# Substitutions in an antibody Fv against a Lentinula edodes serine protease inhibitor

The target was a serine protease inhibitor from Lentinula edodes: SLETGRYLIHNGNNIVSRNLAEDRSLNPKRIVLLEPTDKIQLTWIIEKSGDEYILNNRGAPTAHIEDHVFALLIHQEGATKWSIEAVPRHGRNAYIIKGSDGKGWVAPDKAGEQIIYRTLIVGPSEPPTFPLNQVFQIIKLE

The starting Fv, numbered sequentially along each chain, was: VH: QVQLVQSGAEVKKPGASVKVSCKAFGYTFGLFLMHWVRQAPGQGLEWVGWIIGGSDITNYAQKFQGRVTMTRDTSISTAYMELSRLRSDDTAVYYCARVRPSVEGFAIWGQGTMVTVSS VL: DIQMTQSPSSVSASVGDRVTIACRASESISKFLNWYQQRPGKAPQLLIYAASTLHSGVPSRFSGSGSGTDFTLTINSLQPEDFATYYCQQGLEPPITFGGGTKLEIK

Backbone model:
């Protein structure tokens, strides 16, 4: 289980975050896959809420809208409370990020594209394995 | 699947007001901006302003400031644009438009509402 | 306010021709540039967003390029249905502004 605090979120070698360039509207902002960068650290504030979590990026909590993950600049009462399940078979800091409807975060094939929200695939083995595009590294910072 | 349906054509006299509606189907109304764009006959597109579908937060182009009011009714997924103190150069087709989630341009447009201002 | 200057204002072309339309922003808008097609009596339709990304269902003969202040819409091998008016639009910040339009006519 994760504590409330500051984190990095990765998928493979790519960073998960709001995009570096965003328009100046108040529309929800996309959560995207970014190539590694030496720029300002792109961190998350994860807040524990019972057995669930609120994932904030640059001050905005995330939600699923249709088939994708966004950060909400306004109407933040609509934020998704995420379930974050450790999957240690995939590594020490490996997790699945799920919503309440059996769907969860899926990394797109290419950097620059948006994190997808869809039904998760579970491998047939015991204990189960998961496709790597569903496994996120969540690393606590201090 | 996402659709915007606007109210019917209006004929008004100078000095009157008009209120155009835009009803949204098949999307989460309150999370995204609704834009209003007009087009005078034979002319280009002109942005009037936007409203957030779930609140009273608005932004209007300077030339309409003080004459335009944008509102919404979240319970029926409908946005409204009211233009007051009408004059002949307000004659135009008025469109509502918005982005789709994950598409940055205006992918969804209403069919347009012709507003004619004449004596 | 960000002004969008579109050229040419009109162009005559034949089916099969290649047509290029230019759009210039008065200050950098990064890649926040959209292109629309409008047929007479119809609402505009999105062709390209983020300067170069084709909207779903748009034929591959359409392409967009540019970043910053200078942008181009290109139509390769013009088809009869492509004769319409085209608009560019900056999506960076309000007031949202459009180019003046380019009317594409059959020669």
């Amino acid at each position: 289980s994760l504590e409330t605090g500051r984190y990095l979120i990765h998928n493979g070698n790519n960073i998960v975050s709001r995009n570096l360039a965003e328009d100046r509207s108040l529309n929800p902002k996309r959560i995207v896959l970014l190539e590694p960068t030496d720029k300002i650290q792109l961190t998350w504030i994860i807040e524990k809420s019972g057995d669930e979590y609120i994932l904030n990026n640059r001050g905005a909590p995330t939600a699923h809208i249709e088939d994708h993950v966004f950060a909400l600049l306004i109407h933040q009462e609509g934020a998704t409370k995420w379930s974050i399940e450790a999957v240690p078979r995939h590594g020490r800091n490996a997790y699945i990020i799920k919503g309440s409807d059996g769907k969860g975060w899926v990394a797109p094939d290419k950097a620059g594209e948006q994190i997808i929200y869809r039904t998760l695939i579970v491998g047939p083995s015991e204990p189960p394995t998961f496709p790597l595009n569903q496994v996120f590294q969540i690393i606590k910072l201090e | 699947q996402v659709q915007l349906v606007q109210s019917g054509a209006e004929v008004k006299k100078p000095g009157a007001s008009v209120k155009v509606s835009c009803k949204a189907f098949g999307y989460t109304f309150g999370l995204f901006l609704m834009h209003w764009v007009r087009q005078a006959p034979g002319q280009g597109l002109e942005w009037v302003g936007w409203i957030i579908g779930g609140s009273d937060i608005t932004n209007y182009a300077q030339k309409f400031q003080g004459r335009v009011t944008m509102t919404r009714d979240t319970s029926i997924s409908t946005a409204y644009m009211e233009l007051s103190r009408l004059r002949s150069d307000d004659t135009a087709v008025y469109y509502c438009a918005r982005v789709r989630p994950s598409v940055e341009g205006f992918a969804i447009w209403g069919q347009g509402t012709m507003v004619t201002v004449s004596s | 306010d960000i002004q969008m200057t579109q050229s040419p204002s009109s162009v005559s072309a034949s089916v099969g021709d290649r047509v290029t339309i230019a759009c210039r922003a008065s200050e950098s808008i990064s890649k926040f540039l959209n292109w629309y097609q409008q047929r007479p009596g119809k609402a505009p339709q999105l062709l390209i967003y983020a300067a170069s990304t084709l909207h779903s269902g748009v034929p591959s003969r359409f392409s967009g390029s540019g970043s910053g202040t200078d942008f181009t819409l290109t139509i390769n091998s013009l088809q009869p249905e492509d004769f319409a008016t085209y608009y560019c639009q900056q999506g960076l910040e309000p007031p949202i502004t459009f180019g003046g339009g380019t009317k594409l006519e059959i020669k």

All structures and outcomes described here were predicted by computation, and none was measured in an experiment.

## Heavy Leu31 to Phe

Replacing heavy Leu31 with Phe left predicted affinity about level with the template, the best design to date and initially the starting Fv. In CDR-H1, leucine had rested against target Ile65, and the larger ring also reached Pro28, Leu72 and His75. However, heavy Ser102 lost its hydrogen bonds to target His68 and Gln114, perhaps offsetting the added packing. Leucine was retained.

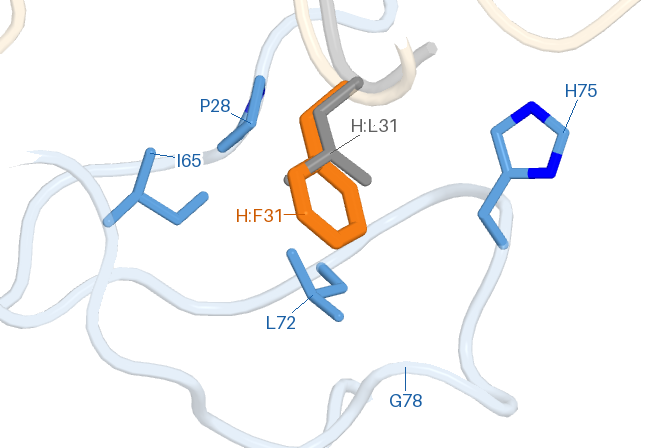
Heavy Leu31 (gray) to Phe (orange), with target Pro28, Ile65, Leu72 and His75 in blue. Here and below, any dashes link polar atoms that lie close in one sampled model; a bond that most other predictions lack is treated as absent in the text.

## Light Ile96 to Leu

The light Ile96 to Leu mutant was predicted to bind more weakly and was set aside. Neither isomer made steady contact with the target from this CDR-L3 position, and the heavy chain actually gained packing against target Leu26 and His75. The contacts did not explain the decline.

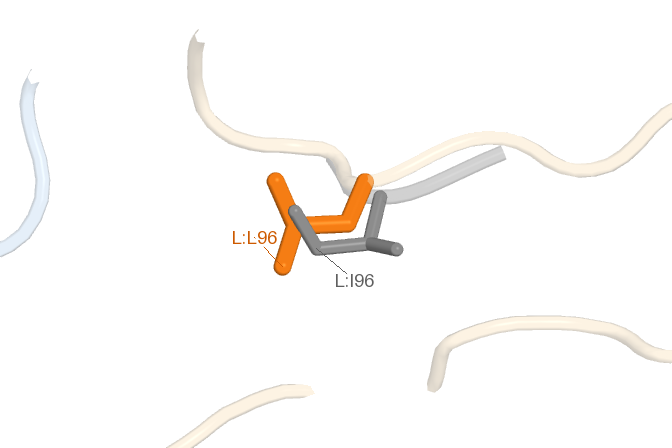
Light Ile96 to Leu, with no target residue close enough to draw.

## Heavy Pro101 to Trp

Changing heavy Pro101 to Trp made predicted affinity far lower. This CDR-H3 proline had nestled against target Ile65, Glu66 and Phe70, whereas the mutant could not be placed reliably on the target. The bulky indole may not have fitted, or the loop may have needed proline's rigid backbone.

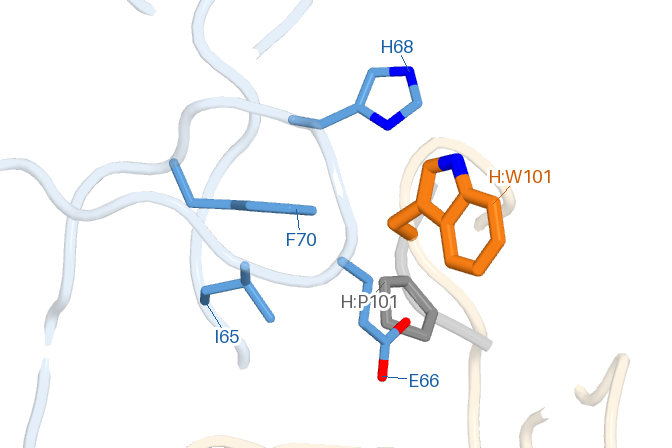
Heavy Pro101 to Trp, with target Ile65, Glu66, His68 and Phe70.

## Light Leu92 to Glu

With light Leu92 changed to Glu, the Fv was predicted to bind far more weakly. The CDR-L3 leucine had lain against target Arg24, their backbones joined by a hydrogen bond. No dependable arrangement emerged for the mutant. Although glutamate can pair with arginine, the neighboring target Glu22 and Asp23 may have repelled it.

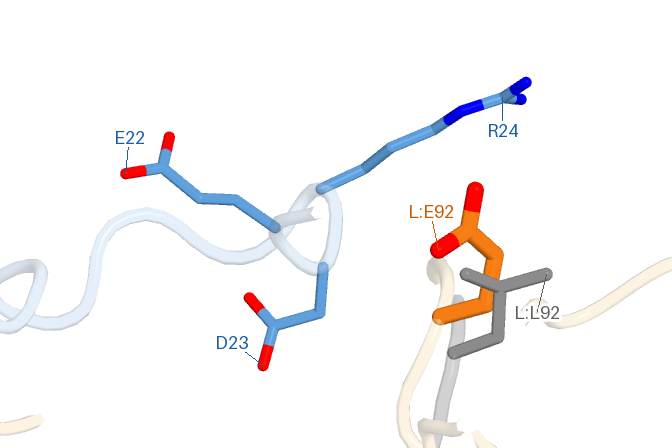
Light Leu92 to Glu, with target Glu22, Asp23 and Arg24.

## Heavy Ile57 to Leu

Predicted affinity was lower for heavy Ile57 to Leu, in CDR-H2. Both side chains only grazed target Leu26, but in the mutant heavy Ile52 lost its packing against that residue. Moving the side chain's branch point may have disturbed its neighbors, and the template kept isoleucine.

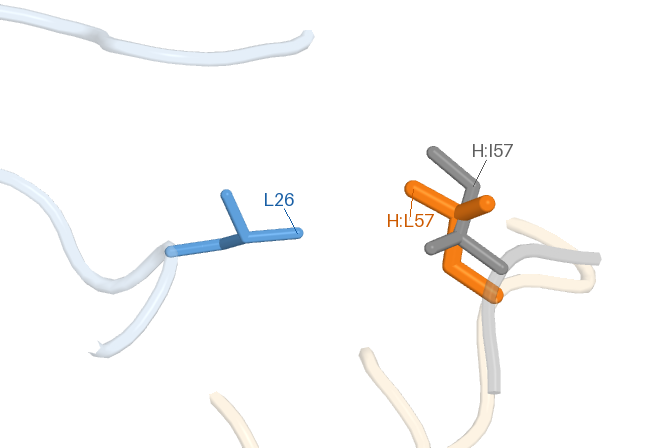
Heavy Ile57 to Leu, beside target Leu26.

## Heavy Pro101 to Ala

The heavy Pro101 to Ala substitution gave far lower predicted affinity. Proline's fit against target Ile65, Glu66 and Phe70 gave way to a complex too uncertain to interpret. Since small and large replacements both fared badly, crowding alone was an unlikely explanation. Proline's particular shape, or its restraint of the loop, probably mattered.

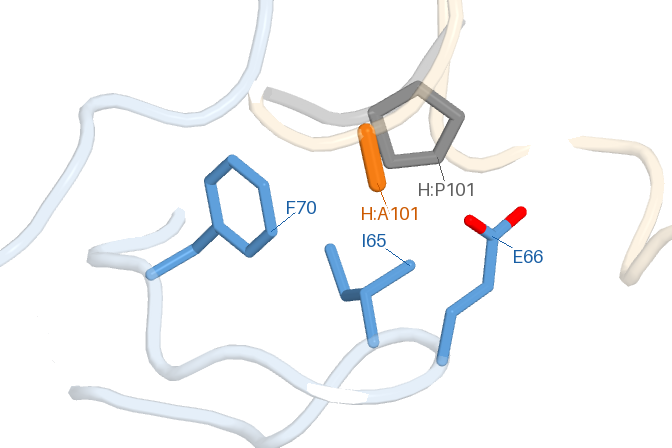
Heavy Pro101 to Ala, with target Ile65, Glu66 and Phe70.

## Light Leu92 to Tyr

The light Leu92 to Tyr mutant was predicted to bind far more weakly. Its position on the target was unreliable, so the fate of the contacts with target Arg24 was unknown. Because tyrosine is neutral, charge could not explain both this result and that of glutamate. A need for leucine's size and aliphatic shape could.

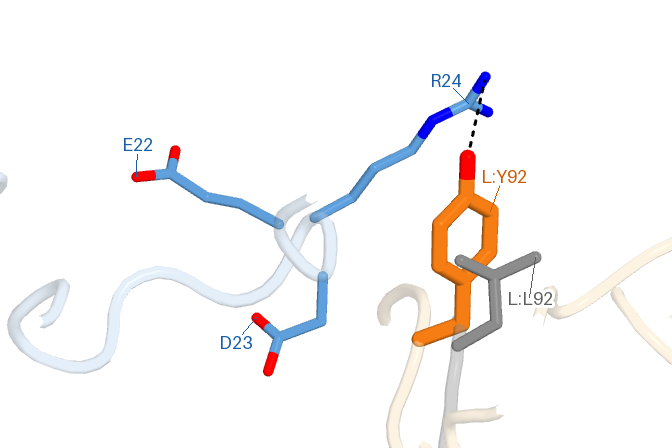
Light Leu92 to Tyr, with target Glu22, Asp23 and Arg24.

## Heavy Gly54 to Glu

Substituting Glu for heavy Gly54 made little difference to predicted affinity, and glycine stayed. Either residue merely brushed target His75 from CDR-H2, and the carboxylate found no partner. Extra packing between CDR-H1 and target Ile65, Glu66 and Phe70 brought no evident benefit.

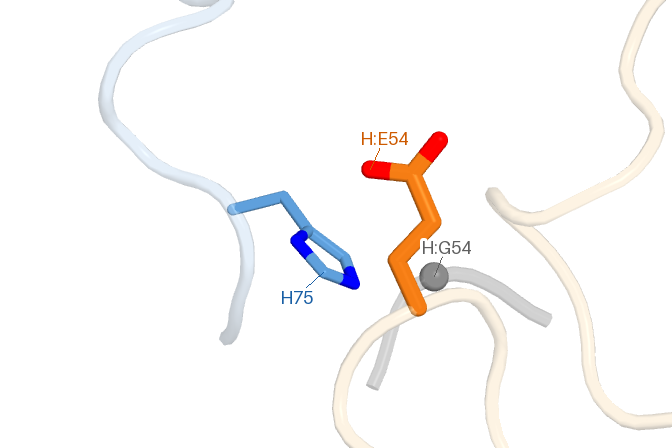
Heavy Gly54 to Glu, beside target His75.

## Heavy Glu104 to Gln

Heavy Glu104 to Gln was predicted to bind about as tightly as the template and was not adopted. The CDR-H3 glutamate had lain along target Arg30 and formed a salt bridge with it, while neutral glutamine made only glancing contact. Heavy Ser102 also lost its hydrogen bond to target His68. The charge pair thus appeared dispensable.

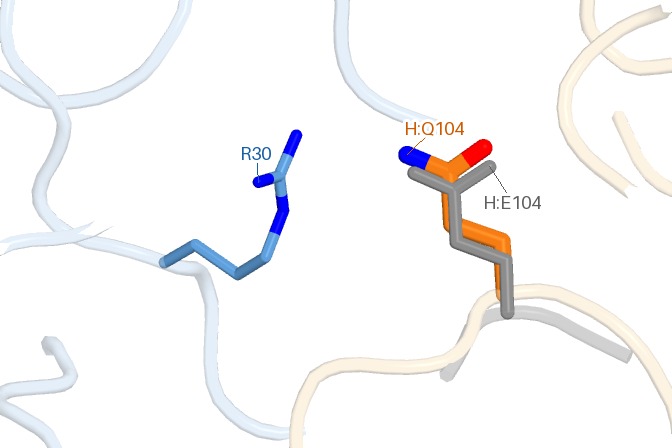
Heavy Glu104 to Gln, beside target Arg30.

## Heavy Glu104 to Ala

Shortening heavy Glu104 to Ala lowered predicted affinity. Alanine had no lasting contact with target Arg30 or any other target residue. The bond from heavy Ser102 to target His68 disappeared too, but that loss had been tolerated with glutamine. The comparison suggested that a long polar side chain mattered more here than its charge.

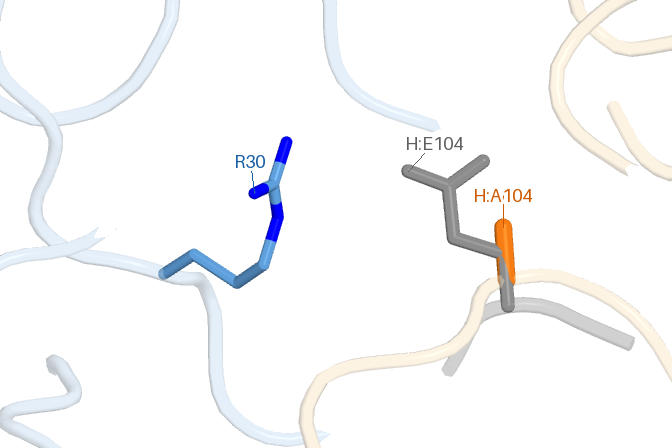
Heavy Glu104 to Ala, beside target Arg30.

## Heavy Leu33 to Ser

Predicted affinity was higher for heavy Leu33 to Ser, and this mutant became the template. The CDR-H1 leucine had pressed against target Asn27 while hydrogen bonding to it through the backbone. Serine kept that bond and added another through its hydroxyl, plausibly a better match for a polar amide. Elsewhere, heavy Phe32 gained packing against target Phe70, and heavy Ile57 against target Leu26 and Ile74.

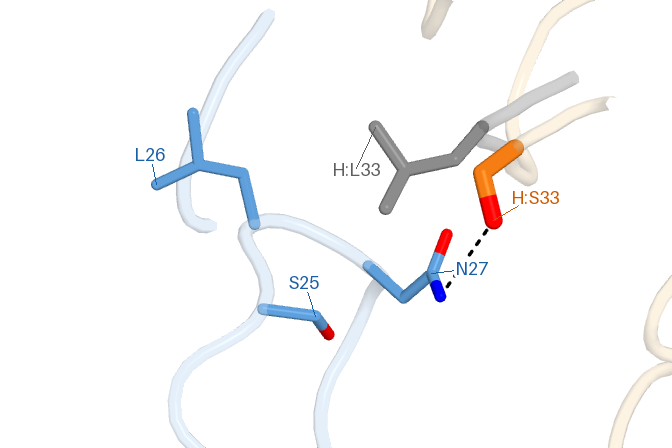
Heavy Leu33 to Ser, with target Ser25, Leu26 and Asn27.

## Heavy Phe32 to Leu

The heavy Phe32 to Leu mutant was predicted to bind far more weakly than the new template. Leucine preserved the ring's contacts with target Pro28, Ile65 and Phe70 but no longer reached Asn27. Backbone hydrogen bonds from heavy Ser33 to target Asn27 and from heavy Gly54 to target His75 also vanished, despite some new packing elsewhere. The ring may therefore have helped position the surrounding loops.

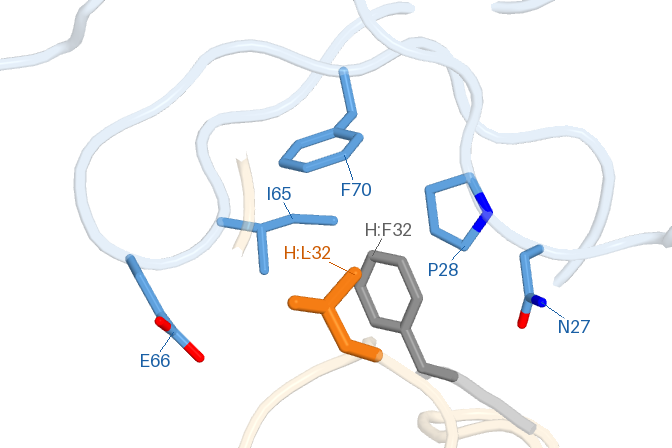
Heavy Phe32 to Leu, with target Asn27, Pro28, Ile65 and Phe70.

## Light Leu92 to His

Exchanging light Leu92 for His gave lower predicted affinity. Histidine maintained the backbone hydrogen bond with target Arg24 but lacked leucine's packing against it. Among other shifts, heavy Ser102 lost its bond to target Gln114. The penalty was milder than with glutamate or tyrosine, yet again suggested a preference for an aliphatic side chain.

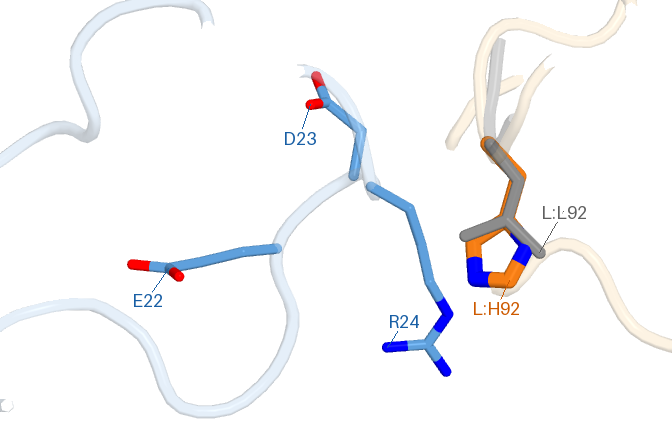
Light Leu92 to His, with target Glu22, Asp23 and Arg24.

## Heavy Ser55 to Tyr

Predicted affinity was essentially unchanged by heavy Ser55 to Tyr, so serine remained. From CDR-H2, serine had scarcely reached target Ile74 and His75, whereas tyrosine leaned on Ile74 and hydrogen bonded to target Glu77. Target His75 also traded its backbone partner, heavy Gly54, for heavy Gly30 and Gly53. The new polar contacts may have done little more than replace bonds to water.

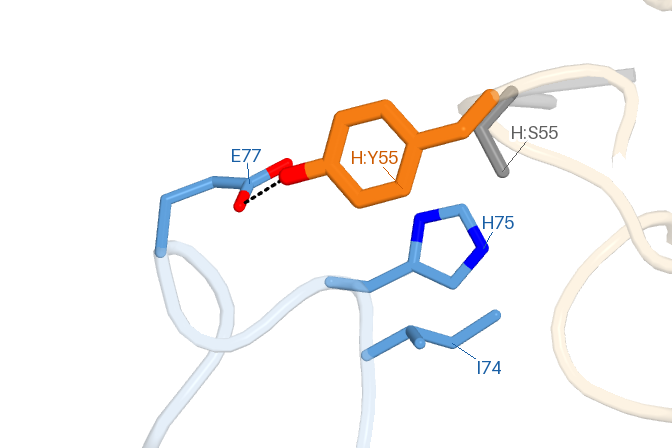
Heavy Ser55 to Tyr, with target Ile74, His75 and Glu77.

## Heavy Ser102 to Leu

The heavy Ser102 to Leu mutant was predicted to bind slightly more tightly and became the template, carrying heavy Ser33 with it. In CDR-H3, serine's hydrogen bonds to target His68 and Gln114 gave way to leucine's packing against His68. Covering that ring may have narrowly outweighed both the lost bonds and packing lost elsewhere, at target Leu26 and Ala21.

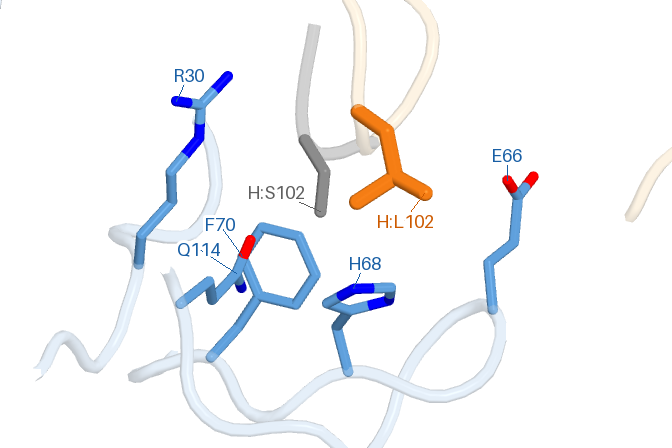
Heavy Ser102 to Leu, with target Arg30, His68, Phe70 and Gln114.

## Heavy Ser33 to Glu

Changing heavy Ser33 to Glu gave higher predicted affinity, and the substitution was kept. Glutamate gave up serine's side-chain hydrogen bond to target Asn27 but retained the backbone one. It also lay against target Ser25 and Asn27 and hydrogen bonded to the backbone of Leu26. Light Phe32 regained target Ala21, although some heavy-chain packing against target Phe70 and Ile74 was lost. Glutamate seemed to combine leucine's reach with serine's polarity.

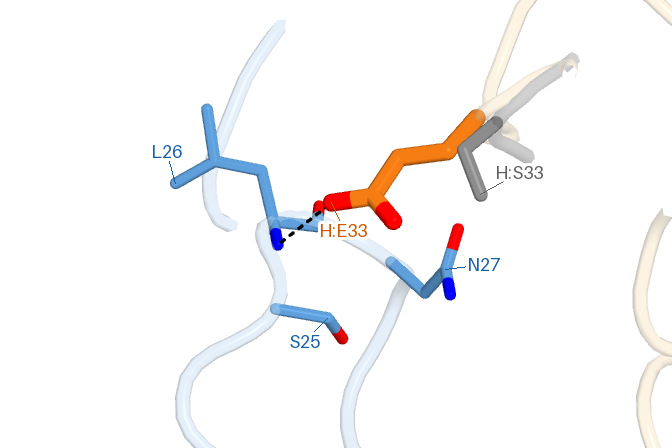
Heavy Ser33 to Glu, with target Ser25, Leu26 and Asn27.

## The final design and what the target favors

The best design overall carried heavy Leu33 to Glu and heavy Ser102 to Leu, and was predicted to bind far more tightly than the starting Fv.

Its sequence was: VH: QVQLVQSGAEVKKPGASVKVSCKAFGYTFGLFEMHWVRQAPGQGLEWVGWIIGGSDITNYAQKFQGRVTMTRDTSISTAYMELSRLRSDDTAVYYCARVRPLVEGFAIWGQGTMVTVSS VL: DIQMTQSPSSVSASVGDRVTIACRASESISKFLNWYQQRPGKAPQLLIYAASTLHSGVPSRFSGSGSGTDFTLTINSLQPEDFATYYCQQGLEPPITFGGGTKLEIK

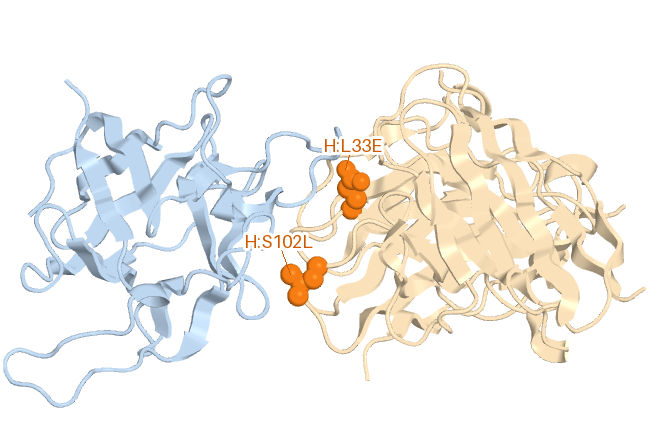
The final complex, with the target pale blue, the binder pale orange and the substituted side chains as orange spheres.

The predictions favored an interface built around aromatic heavy Phe32, against target Asn27, Pro28 and Ile65, and rigid heavy Pro101, against target Ile65, Glu66 and Phe70. Heavy position 33 did best with glutamate, long and polar enough to engage the target loop from Ser25 to Asn27. Heavy position 102 slightly preferred hydrophobic leucine, which ended against target His68 and Phe70, while heavy position 104 accepted either glutamate or glutamine beside target Arg30.

Light position 92 favored leucine, although only its backbone bond to target Arg24 persisted in the final model. That model also had salt bridges from light Glu93 to target Arg24 and from heavy Arg100 to target Glu66, with light Phe32 covering target Ala21 to Asp23, but these positions were never varied.

The predictions argued against replacing heavy Phe32, heavy Pro101 or light Leu92, trimming heavy Glu104 to alanine, or putting leucine in place of heavy Ile57 or light Ile96. The larger side chains tried at heavy positions 31, 54 and 55 were tolerated but offered no predicted gain, even where they added contacts.